The target is a HesB/YadR/YfhF-family protein from Bacillota.

Target sequence: MKFQITAEAEEYMLQKNESIMIMLSIMGGCCGGAAPIPKVELGTPKDLTSFEKTEVGKTIIYFDKGIEKVKEIKIDLSKLFYFKKLTIEFIE

Starting nanobody, numbered sequentially along the chain: EVQLVESGGGLVQPGGSLRLSCAASGFNIEDDIMSWVRQAPGKGLEWVSYILPNTGRTNYADSVKGRFTISRDNSKNTLYLQMNSLRAEDTASYYCARHSLYRPGRPVWGQGTLVTVSS

Structure prediction before any mutation:
Amino acid sequence: MKFQITAEAEEYMLQKNESIMIMLSIMGGCCGGAAPIPKVELGTPKDLTSFEKTEVGKTIIYFDKGIEKVKEIKIDLSKLFYFKKLTIEFIE
Amino acid sequence: EVQLVESGGGLVQPGGSLRLSCAASGFNIEDDIMSWVRQAPGKGLEWVSYILPNTGRTNYADSVKGRFTISRDNSKNTLYLQMNSLRAEDTASYYCARHSLYRPGRPVWGQGTLVTVSS
């Protein structure tokens, strides 16, 4: 598994001084049914048994074992005025 | 073309068991997130269970945990839902769905199979 972390995202992660979690989250009910979708958050998983751990640059990344076949993951930083949020995309 | 065909629905007494099947074509079910979703008469969609790619790790809605088991047979490219200790509230149309990790907003659905639990 290969990671593409943009410079903006890497700087943000370093400023927060936290690991990141890549997980699957259930998106219920509306307009397309229930589906697990990829989600990225700052922090360390409370239950590590479902996660793999890796180091990318200076950052520790935990990812759900269910996505281990994904060849490449892009992590970027979305900015809207003063709001910042990490975003994730899986690359085939 | 990705296609899903459910089967195994029917009429069953409370406390009974039923196994649903979902035959998949156009992809390998081991490679994608597979799920079961149900719709009771007059109600919205309710997620029932999913199984993750590779590891086969599963998750269940609280309403079915301990009674239902999702599984897959990769050699037959078929998803299953074993339903035990059935109750009247389990009466619904049951759909299997495939979710791509690369296109998460576009699930592929089967036609559904009706399960009726009559008291």

Every structure and effect on binding below is a computed best guess, and none has been measured.

What does Y50→L + R57→K + L101→H do to the nanobody? The first two positions lie in CDR2 and the third in CDR3. The baseline, meaning the best design so far, is the starting sequence, whose placement on the target is too uncertain to assign contacts.

Prediction: The combination is predicted to be deleterious and is dropped. Its placement is also uncertain, so contacts cannot explain the result.

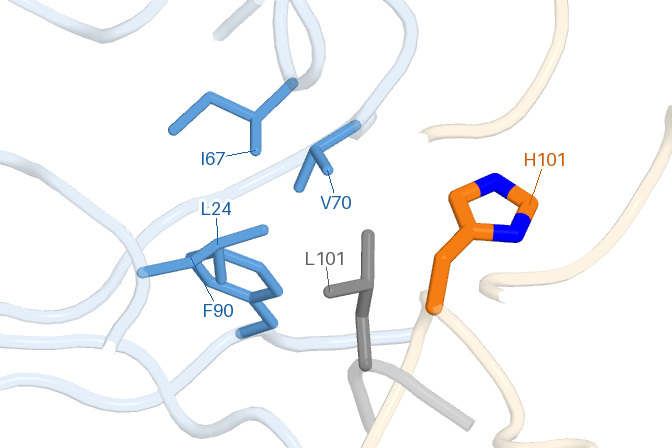
L101→H near target L24, I67, V70 and F90, with the old side chain gray, the new one orange and target residues blue. These views use one predicted model apiece and draw its polar contacts as dashes; a bond that most other predictions lack is treated as absent in the text.

How does I33→Y fare? It puts a larger, aromatic side chain in CDR1, where the isoleucine has no reliably assigned partner.

Prediction: Tyrosine is predicted to be deleterious, and I33 stays. No trustworthy binding mode emerges to show why.

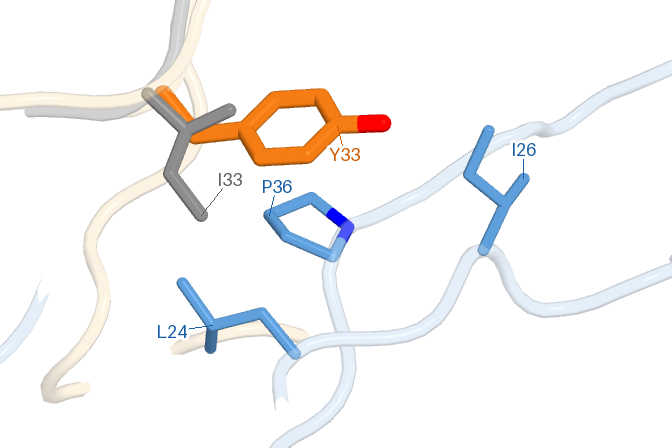
I33→Y near target L24, I26 and P36.

What follows from L52→N? This CDR2 leucine, likewise without a known partner, gives way to a polar residue of similar size.

Prediction: The replacement is predicted to be beneficial and enters the baseline. The nanobody now takes up a defined position, with N52 against L24 on a target strand. That contact alone does not explain why asparagine outperforms leucine here.

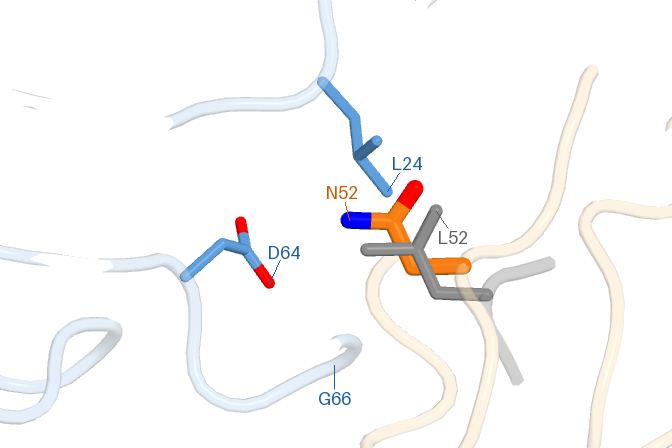
L52→N with target L24, D64 and G66.

What is the effect of N52→L + N54→T + P107→M? In CDR2, N52 touches target L24, while N54 lies against a target loop, hydrogen-bonding to K69 and the backbone of G66. P107 in CDR3 has no consistent partner.

Prediction: This design is predicted to be strongly deleterious and is discarded. The binding mode becomes uncertain again. Losing the N54 amide and its hydrogen bonds may contribute, though the replacements cannot be separated.

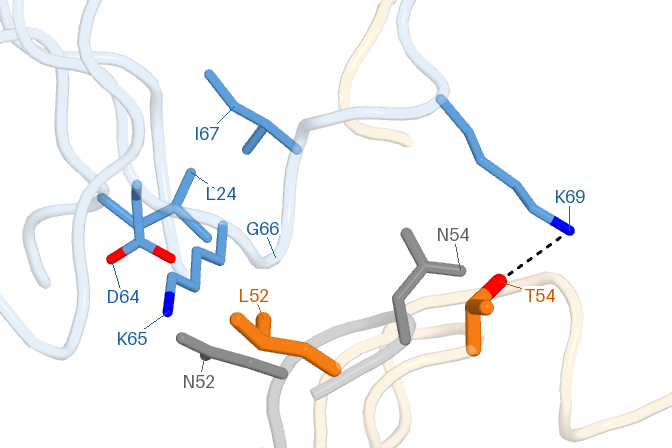
N54→T and N52→L with target L24, K65, G66 and K69.

How does Y50→L + H99→I + P104→I compare with the baseline? Binder Y50 rests on target I26 and P36. In CDR3, H99 meets target A35 and P36, and P104 meets I37 and P38.

Prediction: The set is predicted to be strongly deleterious, and the baseline stands. The model can no longer place the nanobody reliably. Three rings become aliphatic chains at once, so shape may matter more on this nonpolar stretch than hydrophobicity alone.

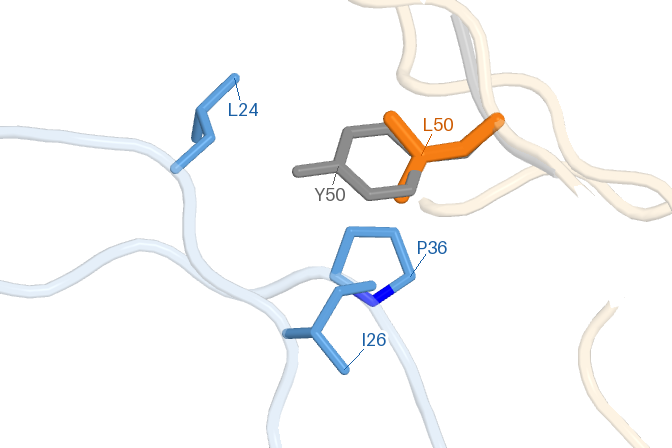
Y50→L laid onto the earlier design's pose, with target L24, I26 and P36.

What happens with N52→L + H99→R + G105→N? N52 touches target L24, H99 touches A35 and P36, and G105 in CDR3 makes no lasting contact.

Prediction: Together they are predicted to be beneficial, and all three are carried forward. L52 reaches target L24 and P36, R99 lies against A35, and N105 remains without a partner. Binder I33 loses target L24, and binder P53 loses G66. Leucine suits its nonpolar neighbors, but no replacement can claim the gain alone. Since asparagine was favored at 52 earlier, the preference there probably depends on the surrounding sequence.

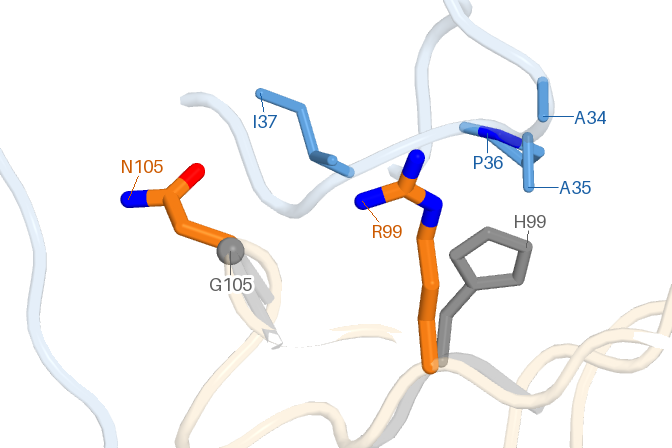
H99→R and G105→N with target A34, A35, P36 and I37.

What does Y50→S do? The binder's tyrosine spans target I26 and P36, and serine is far smaller.

Prediction: Serine is predicted to be beneficial and joins the baseline. It keeps the contact with P36 and gives up I26. Removing the ring may let the target loop settle more comfortably against the nanobody, so fewer contacts need not mean a poorer fit.

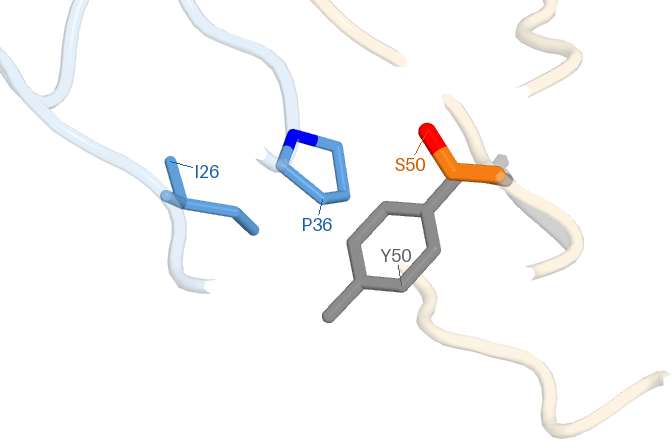
Y50→S with target I26 and P36.

How does N54→T fare on its own? N54 hydrogen-bonds to the backbone of target G66 and leans against K69.

Prediction: The replacement is predicted to be deleterious, so N54 is retained. Threonine touches target G66 and E68 but loses the hydrogen bond, and a new salt bridge from binder D31 to target K69 does not compensate. The asparagine amide probably reaches the loop backbone in a way that the shorter, branched threonine cannot.

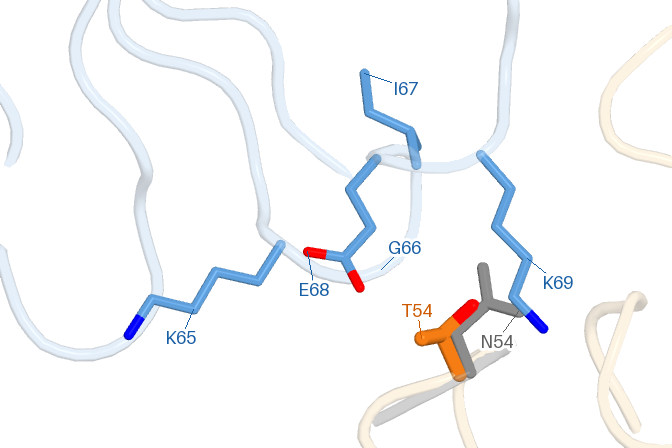
N54→T with target K65, G66, E68 and K69.

What comes of L52→K + N54→Y + R99→S? L52 contacts target L24 and P36, and N54 holds G66 and K69. In this baseline, R99 touches target A35 and hydrogen-bonds to the backbone of G33.

Prediction: A strongly deleterious effect is predicted, and none of the three is kept. No dependable binding mode remains. Plausible causes include a charge beside nonpolar L24 and the removal of both side chains that bond to the target backbone.

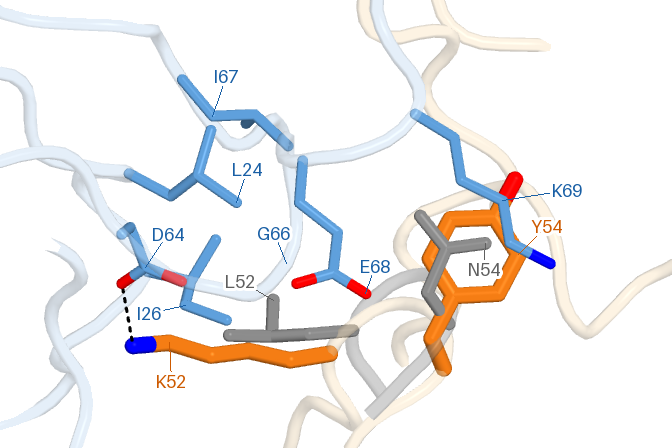
N54→Y and L52→K with target L24, I26, G66 and K69.

What about S50→Y + N54→Y + R99→H? Binder S50 touches target P36, N54 bonds to the G66 backbone beside K69, and R99 bonds to the G33 backbone beside A35.

Prediction: This design is predicted to be strongly deleterious and is set aside, its placement uncertain. Y50 and H99 both occurred in an earlier baseline with a defined interface, which casts suspicion on the bulky Y54. Undoing earlier gains may add to the cost.

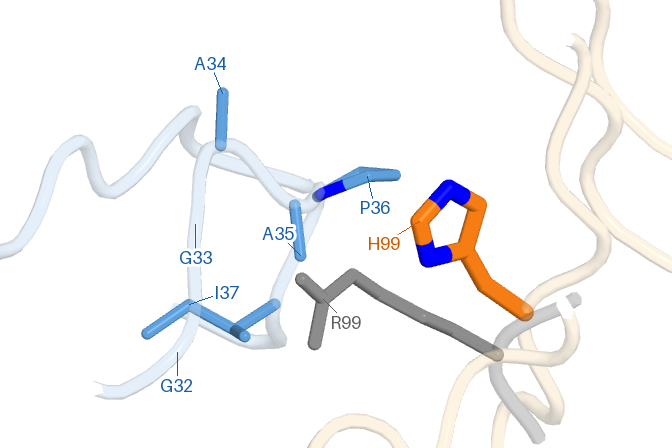
R99→H with target G33, A35, P36 and I37.

How does S35→E + S50→D change things? Binder S35 in CDR1 only grazes target A35 and P36, while binder S50 rests on P36.

Prediction: The pair is predicted to be strongly deleterious, and both serines stay. E35 finds no steady partner, and D50 just brushes target I26. Framework residue W47 also loses target A34, and L52 loses P36. Carboxylates are costly to shield from water, and this nonpolar patch probably offers them nothing in return.

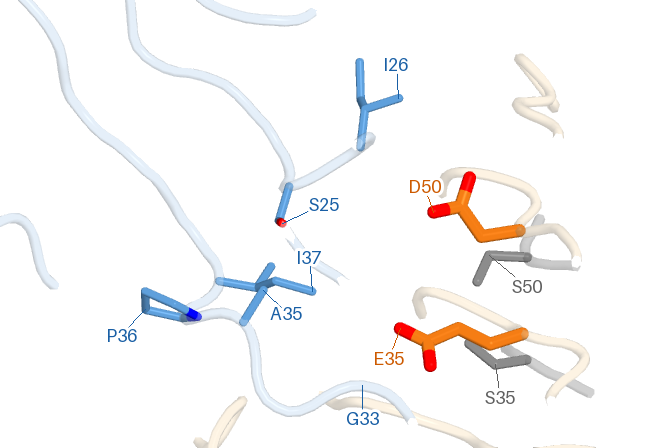
S35→E and S50→D with target I26, G33, A35 and P36.

What is the result of T55→S + Y102→I + P104→V? T55 in CDR2 lies against target K65. In CDR3, Y102 covers target V70, F90, I91 and E92, and P104 sits on I37 and P38.

Prediction: The combination is predicted to be strongly deleterious and is not adopted. The nanobody's position becomes unclear. Isoleucine probably cannot cover the same surface as a tyrosine ring, though losing the threonine methyl or the proline's rigidity could also matter.

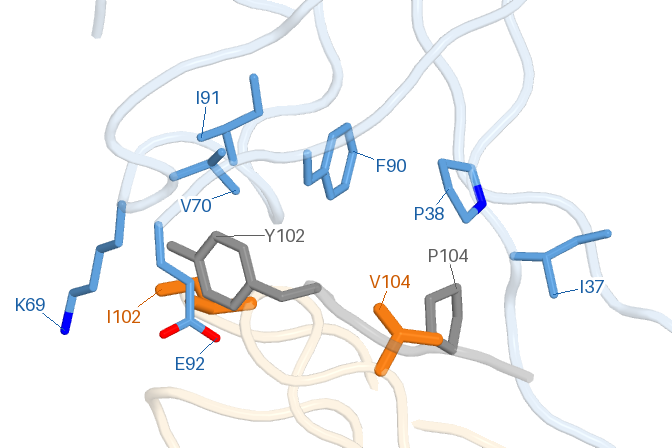
Y102→I and P104→V with target I37, P38, V70, F90, I91 and E92.

What does N59→L + P107→M bring? N59 in CDR2 lightly touches target P36, and P107 has no consistent partner.

Prediction: The pair is predicted to be beneficial, and both enter the baseline. L59 only skims target P36, and M107 skims A35. The clearer changes are nearby: W47 gains P36, and R99 trades A35 for I37 and hydrogen-bonds to the P36 backbone. These nonpolar replacements may help indirectly by reseating the target loop, although their shares are unknown.

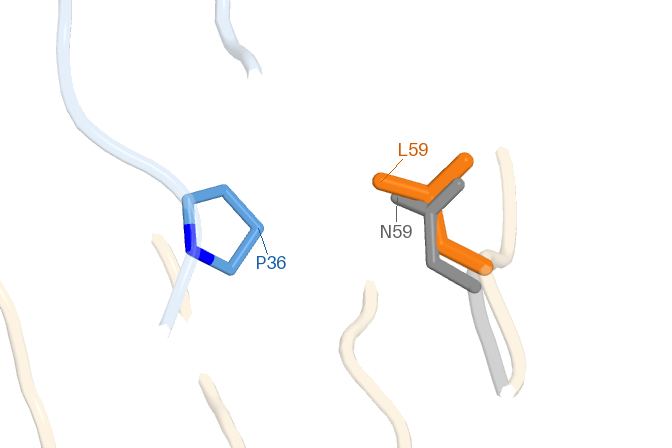
N59→L with target P36.

How does L101→R fare? This CDR3 leucine nestles against target I67 and F90.

Prediction: Arginine is predicted to be strongly deleterious, and L101 remains. The binding mode is no longer well defined. A long, charged side chain likely fits poorly against these hydrophobic residues, consistent with the earlier setback that included histidine here.

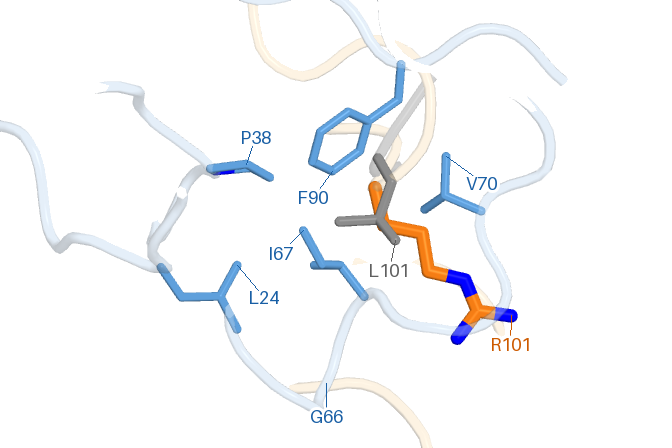
L101→R with target L24, I67, V70 and F90.

What happens with T55→V + R57→Y? T55 touches target K65. R57 forms a salt bridge with target D64, and both contacts and hydrogen-bonds to the target's own S50, in a helix.

Prediction: This pair is predicted to be strongly deleterious and is dropped, with no reliable placement. Tyrosine cannot supply the charge that pairs with D64, which is a likely cost. Valine keeps the shape of threonine but lacks its hydroxyl, and may share the blame.

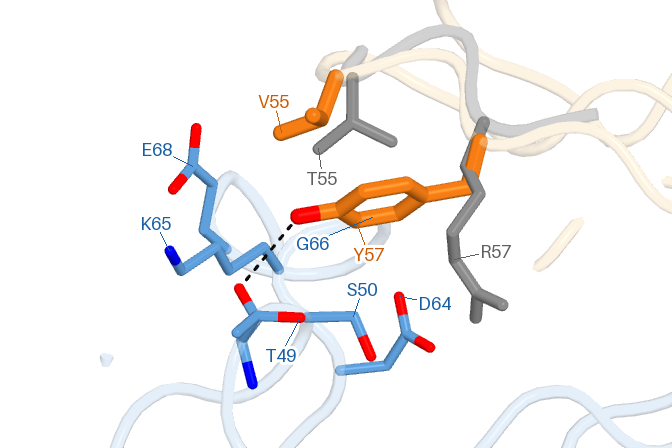
R57→Y and T55→V with target S50, D64 and K65.

What is the effect of Y102→E? The tyrosine lies across target V70, F90, I91 and E92.

Prediction: The effect is predicted to be strongly deleterious, so Y102 stays. The model loses confidence in the binding mode. Glutamate removes a broad ring from a mostly hydrophobic surface and may also be repelled by E92.

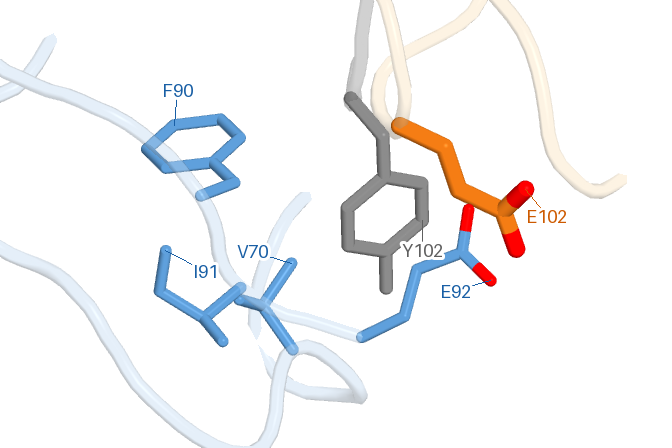
Y102→E laid onto the earlier design's pose, with target V70, F90, I91 and E92.

How does S50→P + L52→I + R99→V compare? Binder S50 touches target P36, L52 touches L24, and R99 bonds to the P36 backbone while lying along I37.

Prediction: These replacements are predicted to be strongly deleterious, and the baseline is unchanged. The complex has no dependable arrangement. Valine cannot reproduce the arginine's hydrogen bond, and proline may distort the start of CDR2, so even the conservative L52→I cannot be judged separately.

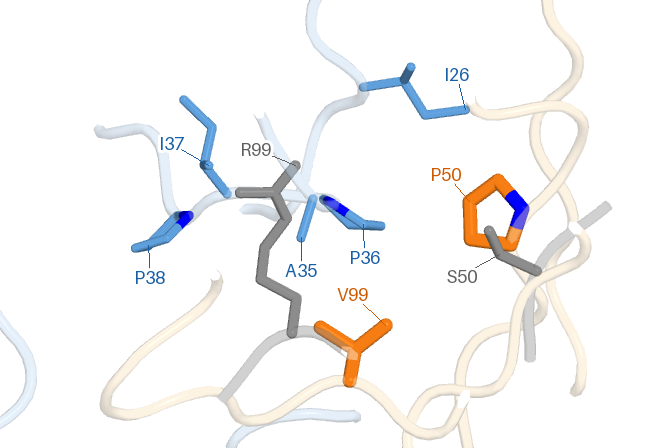
R99→V and S50→P with target I26, A35, P36 and I37.

What follows from T55→A + Y102→R? T55 rests against target K65, and Y102 against V70, F90, I91 and E92.

Prediction: A strongly deleterious outcome is predicted, the placement turns uncertain, and both are discarded. Arginine could in principle pair with E92, yet every design lacking Y102 fares badly, whether its substitute is aliphatic, acidic or basic. The aromatic ring is the likely common factor, though shortening T55 may contribute.

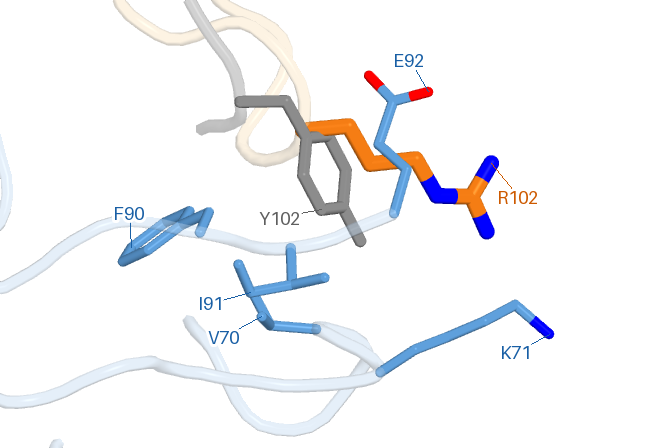
Y102→R with target V70, F90, I91 and E92.

What does S35→I + L52→Q + N54→I do? Binder S35 grazes target A35 and P36, L52 touches L24, and N54 bonds to the G66 backbone beside K69.

Prediction: The design is predicted to be strongly deleterious and is not kept. I35 brushes target A35, Q52 still meets L24, and I54 touches G66, E68 and K69 without the hydrogen bond. Binder P53 gains G66 and L59 gains I26, but W47 loses P36 and R57 no longer rests on target S50. As with N54→T, new contacts apparently fail to make up for the missing bond, though the other replacements may also count.

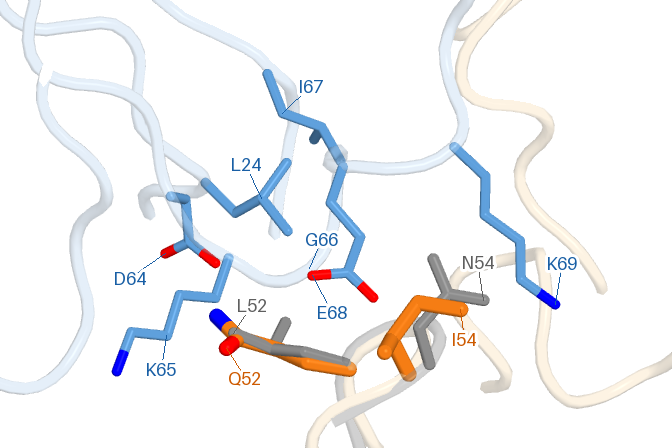
N54→I and L52→Q with target L24, G66, E68 and K69.

The best design overall carries Y50→S + N59→L + H99→R + G105→N + P107→M, with position 52 back at leucine. It is predicted to be far better than the start and has a confidently modelled interface.

Its sequence: EVQLVESGGGLVQPGGSLRLSCAASGFNIEDDIMSWVRQAPGKGLEWVSSILPNTGRTLYADSVKGRFTISRDNSKNTLYLQMNSLRAEDTASYYCARRSLYRPNRMVWGQGTLVTVSS

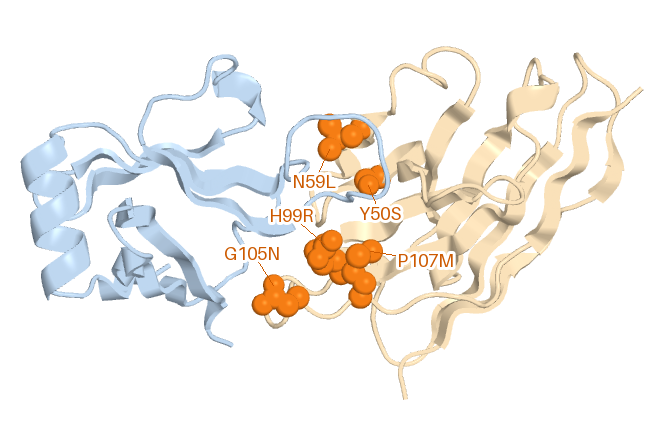
The whole final complex, with the target pale blue, the binder pale orange and side chains that differ from the start as orange spheres.

For this target, the predictions favor a largely nonpolar interface with a few well-placed polar groups. In CDR3, they favor leucine at 101 against target I67 and F90, and an aromatic tyrosine at 102 across V70, F90, I91 and E92. In CDR2, they favor asparagine at 54 for the G66 backbone and a small serine at 50 beside target P36. Single replacements support each of these choices.

Other preferences rest on grouped replacements or modelled contacts. Binder R57 pairs with target D64 and S50, R99 bonds to the P36 backbone, P104 fits against I37 and P38, and T55 meets K65. Binder L52 and P53 cover target L24, and I33 touches P36. Framework W47 lies against target I26 and A34 to P36, with a backbone hydrogen bond to G32. Nonpolar L59 and M107 appear helpful as a pair at the rim.

The predictions disfavor arginine at binder position 101, glutamate at 102, acids at 35 and 50 together, and tyrosine at 50. They also disfavor trading the hydrogen bond of N54 for extra surface contact.